# Designing a minibinder against a Rap1a immunity protein domain

The target was the Rap1a immunity protein domain-containing protein from Rhodopseudomonas palustris.

Target sequence: MELIVTTNREILMRLYIALSLLGVFNFANPVLAGSEFTGNELLVACNSSDEMVKLVCRKYIAGIAQGMRIGISIAGKNGDCLPDQATETQLTRIAVKFMTEAPEHLHYPAAPIVALGLRSVFKCPTQ

Starting binder: SSERVRRLFRRFFDDLDRDFRKVFDNPDNPEFRDPNNPKRREFRRLFERIYFTFVAVALYFYFFD

Co-folded model of the target and the binder:
Amino acid sequence: MELIVTTNREILMRLYIALSLLGVFNFANPVLAGSEFTGNELLVACNSSDEMVKLVCRKYIAGIAQGMRIGISIAGKNGDCLPDQATETQLTRIAVKFMTEAPEHLHYPAAPIVALGLRSVFKCPTQ
Amino acid sequence: SSERVRRLFRRFFDDLDRDFRKVFDNPDNPEFRDPNNPKRREFRRLFERIYFTFVAVALYFYFFD
């Protein structure tokens, strides 16, 4: 569908279609969505010697980073927040460093912690 | 722009698919090609978790900008 081009209707339709095709993710989080990694669990995965577990760590952090880029882009804010050139490895190292240095928050869900850590390094527009 | 959003979406999932294929189509680990292998089911659940986290973060930054 090449004609989904404009304004708020385009944004809403793309989000609606994506959510409909891959299952319902309404505004209320289901209990299964609450099974996200905590910061403690993600940090353990990132420090694992198991290649499969480390791949999960890297891809989870990459997913958070790409979600940030897309959300900011849809909101019409663009700039130097999360440069496209920042590699998954670089983003992973930044997130792991932040989680390691700020253990007081690791009992919370990992996604906000990683997003905060990435924002602290890459200045995102506040408006 | 919608073009940038589409490009970012495609790039992430193409990279994700490529890296997971390296694990599951690795000729040194032919047991991972078996669809009944419990590690494939575990990875499918992890892929779903990654996808839902990606969507949740995009929605968060869209609404909380």
């Amino acid at each position: 569908m090449e004609l989904i081009v404009t304004t708020n209707r385009e944004i809403l339709m793309r989000l609606y279609i994506a959510l409909s095709l891959l299952g319902v993710f309404n505004f209320a989080n289901p209990v299964l969505a609450g099974s996200e990694f905590t910061g403690n669990e993600l940090l353990v995965a990132c420090n694992s010697s198991d290649e499969m577990v480390k791949l999960v760590c890297r891809k989870y952090i990459a997913g958070i980073a790409q979600g940030m880029r897309i959300g900011i882009s849809i909101a019409g804010k663009n700039g130097d927040c999360l440069p496209d050139q920042a590699t998954e490895t670089q983003l992973t190292r930044i997130a792991v460093k932040f989680m390691t240095e700020a253990p007081e928050h690791l009992h919370y869900p990992a996604a906000p912690i990683v997003a905060l850590g990435l924002r602290s390094v890459f200045k995102c527009p506040t408006q | 722009s919608s073009e940038r959003v589409r490009r970012l979406f495609r790039r992430f999932f193409d990279d994700l698919d490529r890296d997971f294929r390296k694990v599951f189509d690795n000729p040194d680990n032919p047991e991972f090609r078996d669809p009944n292998n419990p590690k494939r089911r575990e990875f499918r659940r992890l892929f779903e978790r990654i996808y839902f986290t990606f969507v949740a973060v995009a929605l968060y930054f869209y609404f909380f900008d």

All structures and binding outcomes here were computed, not measured.

## Where the two helices met the target

Round 1 made three changes to the binder: L8F, V55E and A58L. L8, on the first helix, lay against the target's Q66, R69 and I70, with a backbone hydrogen bond to Q66. On the second helix, A58 touched target G67 and I70, while V55 had no regular partner. Predicted binding weakened, so the starting design remained our baseline. The variant could not be placed reliably. Larger side chains may have crowded target I70, but we could not separate the three effects.

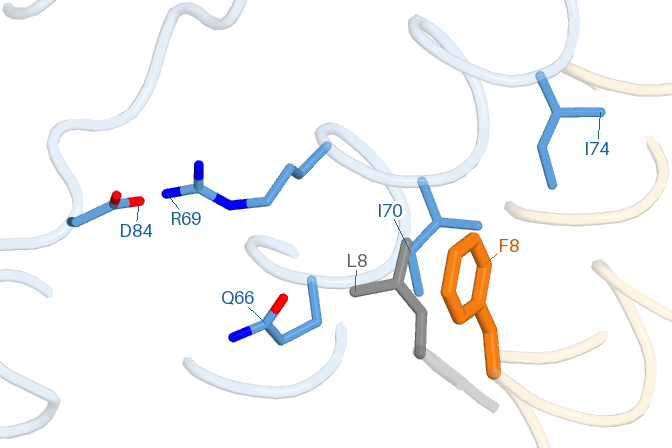
L8F, with the old side chain in gray, the new one in orange, and target Q66, R69, I70, I74 and D84 in blue. The close-ups each come from a single predicted structure, whose polar contacts are dashed; a bond that most other predictions lack is treated as absent in the text.

Round 2 combined V5I, F43A and R49Q. V5 had touched target I74, and F43 had covered target M52 and V56. R49 had rested on the target's F37 and hydrogen-bonded to its backbone at S35. This design was predicted to bind more weakly and was set aside. Its position was uncertain, though losing the F43 ring from a hydrophobic patch was a plausible cost.

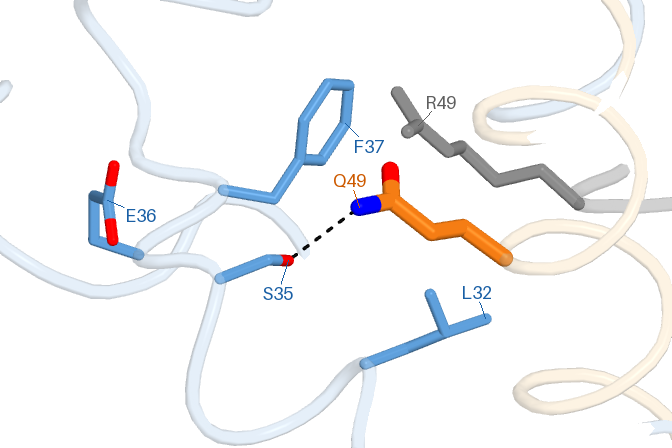
R49Q beside target L32, S35, E36 and F37.

Round 3 tried F20L, replacing a ring that lay on target L55. Predicted binding hardly moved, and the baseline stood. The leucine made no lasting contact, suggesting that the ring had contributed little.

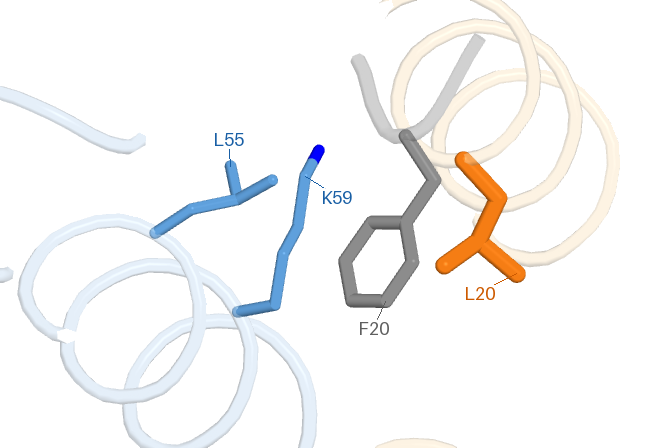
F20L with target L55 and K59.

Round 4 brought V5A, K22R and D65A. V5 sat against target I74, K22 had no consistent contact, and the backbone of D65 hydrogen-bonded to target K77. The result was predicted to bind more tightly and became the baseline.

Both alanines kept the old contacts, and R22 found no steady partner. The binder shifted, however: its S1 gained a backbone hydrogen bond to target S73, and its F47 and I50 reached target L55 and V56, respectively. Binder D15 moved away from the like-charged target E88, while binder D19 lost its salt bridge to target R58. Shedding negative charge may have helped, but no single change could take the credit.

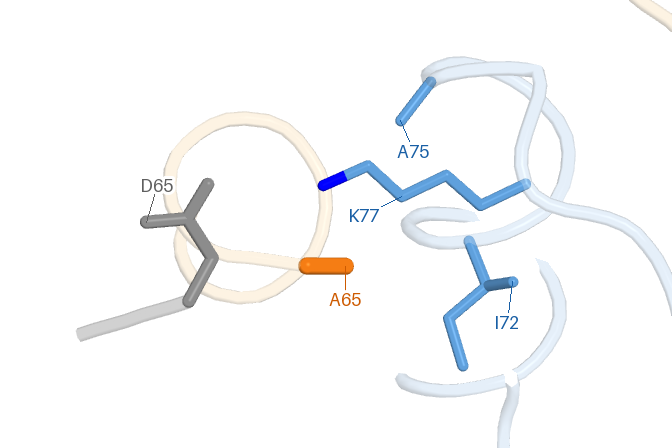
D65A near target I72, A75 and K77.

## Around target V56 and Y60

Round 5 tested I50L, at a residue nestled against target V56, K59 and Y60. Binding was predicted to be weaker, and isoleucine stayed. No dependable arrangement emerged. Since the two side chains are the same size, the fit probably depended on shape: isoleucine branches closer to the backbone.

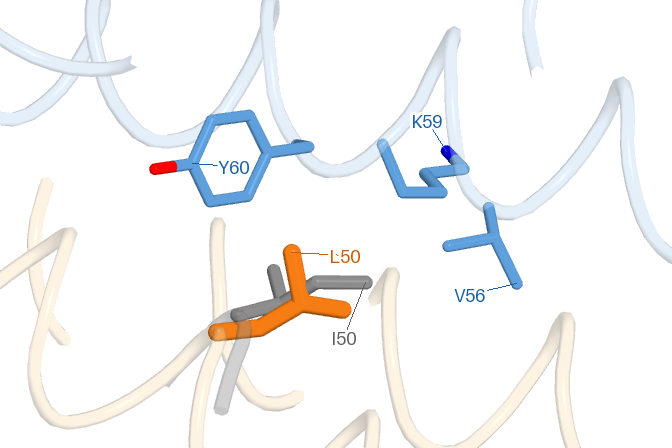
I50L, overlaid on the earlier design's pose, with target V56, K59 and Y60.

In round 6, L46Y replaced a leucine touching target F37 and V56. The variant was predicted to bind about as tightly and was not adopted. Tyrosine kept both partners, although binder F47 left target L55. There seemed to be room for a ring, but no net reward.

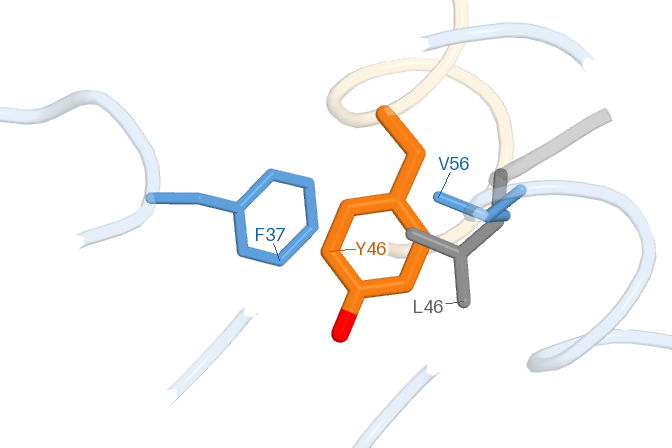
L46Y with target F37 and V56.

Round 7 joined L8Q, L46I and T53H. L8 still lay along target Q66, R69 and I70, L46 met target F37 and V56, and T53 touched target Y60 and I64. The prediction was for much weaker binding, and the changes were dropped. Without a trustworthy complex, we could only suspect that glutamine and histidine were costly to bury where leucine and the smaller threonine had fitted.

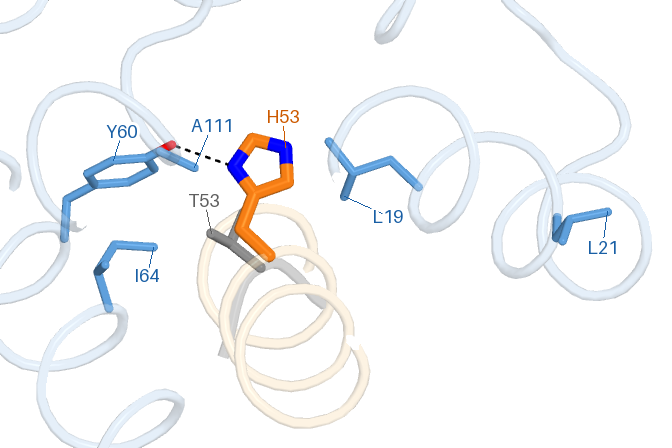
T53H among target L19, L21, Y60, I64 and A111.

Round 8 introduced R49Y, F52M and F64W. Of the old residues, only R49 had steady contacts, with target S35 and F37. This design was predicted to bind far more weakly, leaving the baseline in place. It had no clear docking position, so the contacts offered no explanation.

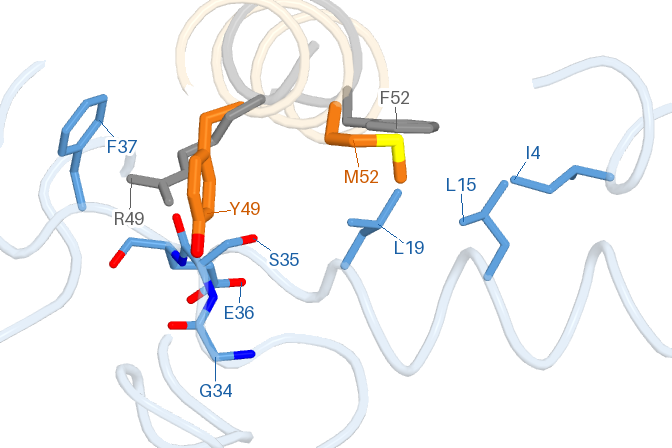
R49Y and F52M, overlaid on the earlier design's pose, with target residues including L15, L19, S35 and F37.

## The binder's loop and second helix

Round 9 made the change N29R in the binder's loop, where the asparagine had no regular contact. The design was predicted to bind more tightly and took over as baseline. The binder shifted, its F47 left target L55, and the arginine just grazed target M52. So faint a touch hardly explained the gain; an effect on the loop's shape was one possibility.

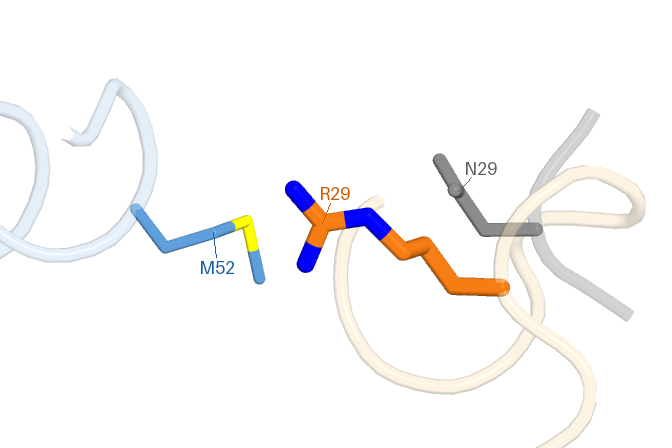
N29R near target M52.

Round 10 followed with R29T, replacing the arginine that brushed target M52. Predicted binding was essentially unchanged, so arginine was retained. Threonine had no steady partner, but binder F24 and K39 reached target M52, and binder F47 returned to target L55. Perhaps losing asparagine had mattered more than gaining arginine, or perhaps these new contacts compensated.

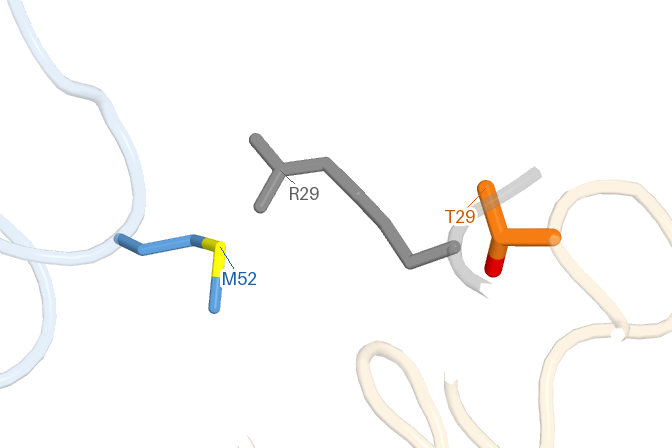
R29T near target M52.

Round 11 combined A56R, V57F and A65V. A56 had skimmed target L21, V57 had sat against target I64, G67 and M68, and the A65 backbone had hydrogen-bonded to target K77. Much weaker binding was predicted, and none of the changes survived.

In the shifted complex, R56 formed a salt bridge with target E36. F57 kept target I64 but traded G67 and M68 for A111 and A115, and V65 only brushed target K77 and R119. Binder A58 and F61 lost target I70 and R119, respectively. The bulky ring may have levered the helix out of its seat. Whatever the cause, a new salt bridge did not make up for it.

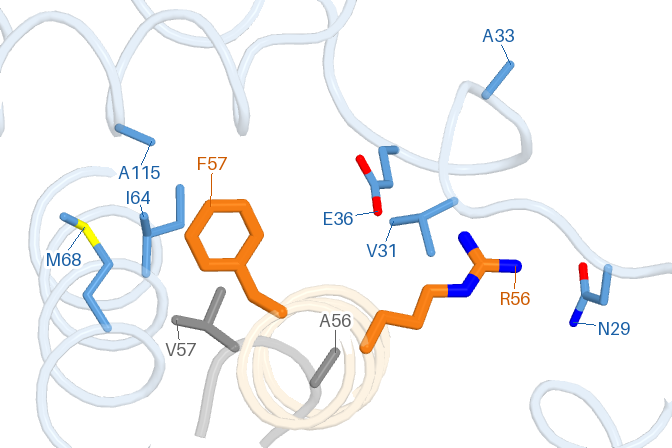
V57F and A56R with target residues including E36, I64, M68 and A115.

Round 12 tried F32Y, adding a hydroxyl to a loop residue that rested on target M52. The variant was predicted to bind more weakly and was discarded. Tyrosine left M52 for a light touch on target D50, and the binder moved. It regained some earlier contacts, but its F9 lost target I70, and its F43 and I50 lost target V56. The polar hydroxyl probably suited the methionine surface poorly.

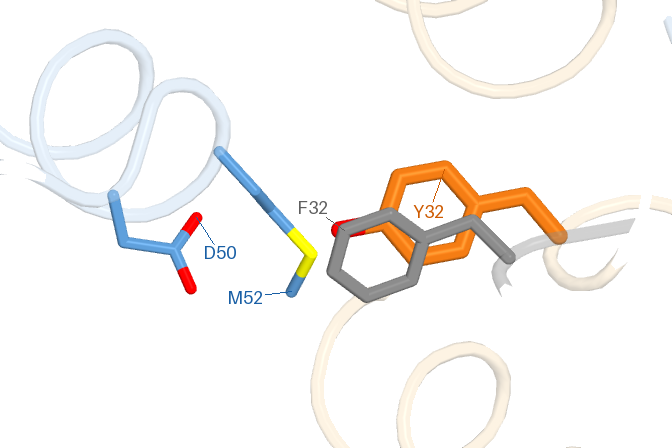
F32Y with target D50 and M52.

## Side chains along both helices

Round 13 brought L46M, R49Y and F61M. L46 had touched target F37 and V56, R49 had engaged target S35 and F37, and F61 had spanned target M68, G71, I72 and R119. Predicted binding fell sharply, and the baseline held.

The binder shifted, with M46 losing target F37 and M61 losing target R119. Y49 lay on target F37 and Y60 without the hydrogen bond to S35. R49Y had now appeared in two large predicted losses, which made it a suspect, though both times it had company.

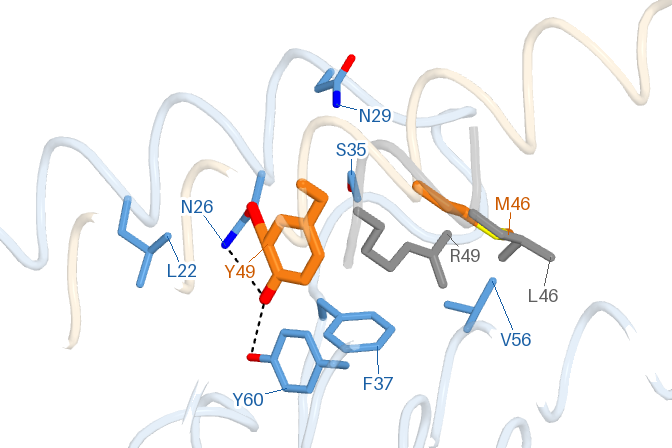
R49Y and L46M with target residues including S35, F37, V56 and Y60.

Round 14 tested F9Y, where phenylalanine leaned on target I70. The change was predicted to weaken binding and was not kept. Tyrosine made only glancing contact with I70. As at binder position 32, a hydrophobic partner seemed to prefer the plain ring.

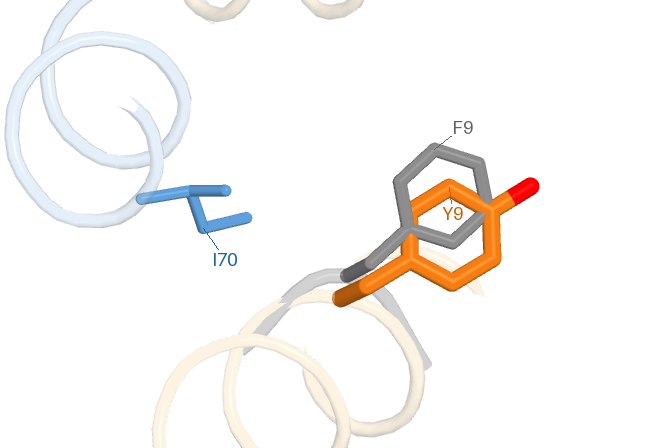
F9Y beside target I70.

Round 15 made R49Q on its own, replacing the arginine that lay on target S35 and F37 and hydrogen-bonded to the S35 backbone. Predicted binding stayed level, and the baseline was unchanged. Glutamine settled against target E36, while binder F61 gained target A115. The arginine therefore looked replaceable. That pointed toward V5I or F43A in round 2, although the baseline had been different then.

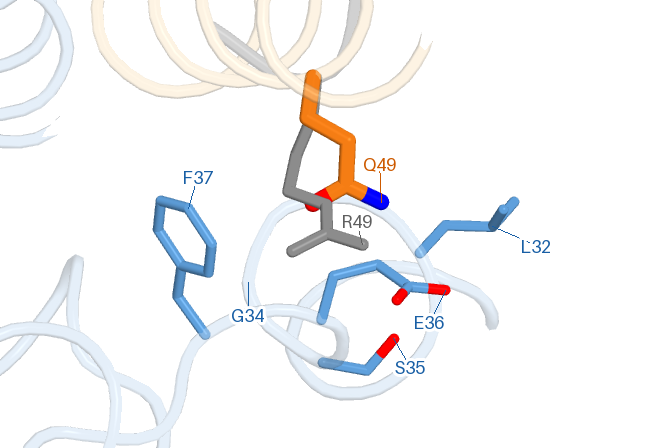
R49Q with target L32, G34, S35, E36 and F37.

Round 16 introduced F13R on the first helix, where phenylalanine had no steady contact with the target. This design was predicted to bind far more tightly and became the baseline.

The arginine had no steady contact either. Elsewhere, binder F24 gained target M52, binder S1 rearranged its hydrogen bonding to target S73, binder L46 left target V56, and binder D19 approached the like-charged target E88. These adjustments did not explain so large a gain. Swapping an unused hydrophobic ring for a charged, helix-friendly residue may have favored the binder's fold or orientation.

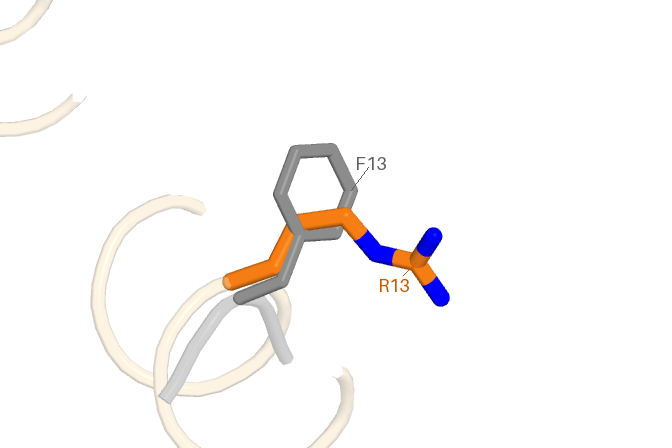
F13R, with no target residue close enough to be drawn.

## The interface as a whole

The best design came from round 16 and carried V5A, F13R, K22R, N29R and D65A. It was predicted to bind far more tightly than the start, with a confidently modelled interface.

Final binder: SSERARRLFRRFRDDLDRDFRRVFDNPDRPEFRDPNNPKRREFRRLFERIYFTFVAVALYFYFFA

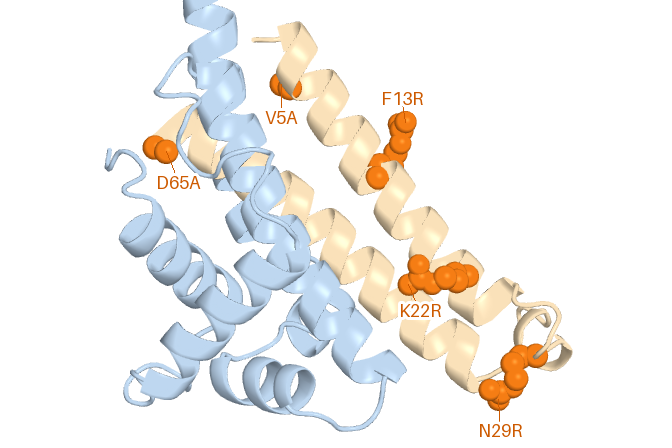
The final complex, with the target in pale blue, the binder in pale orange, and side chains that differ from the start as orange spheres.

So what did this target want? The predictions favored keeping a largely hydrophobic face against the target helix running from M52 to A75. The binder's first helix supplied L8, F9, F12 and L16, and its second supplied I50, T53, F54, V57, A58, F61 and Y62. Binder F24 and F43 covered target M52. Polar links completed the modelled interface: salt bridges from binder R4 and D19 to target D84 and K59, respectively, and hydrogen bonds from the binder's ends to target S73 and K77. Several of these positions were never varied, so their importance was inferred from the structure alone.

Single changes favored isoleucine over leucine at binder position 50, and phenylalanine over tyrosine at 9 and 32, while 20, 46 and 49 each tolerated a substitute. Combined changes argued, less firmly, for leucine at 8, compact side chains at 53, 56, 57 and 58, and rings at 43 and 61. The predicted gains came from outside the central contacts, most clearly with arginine at 13. In short, the predictions favored adjusting the periphery while avoiding extra bulk or polarity in the closely fitted hydrophobic face.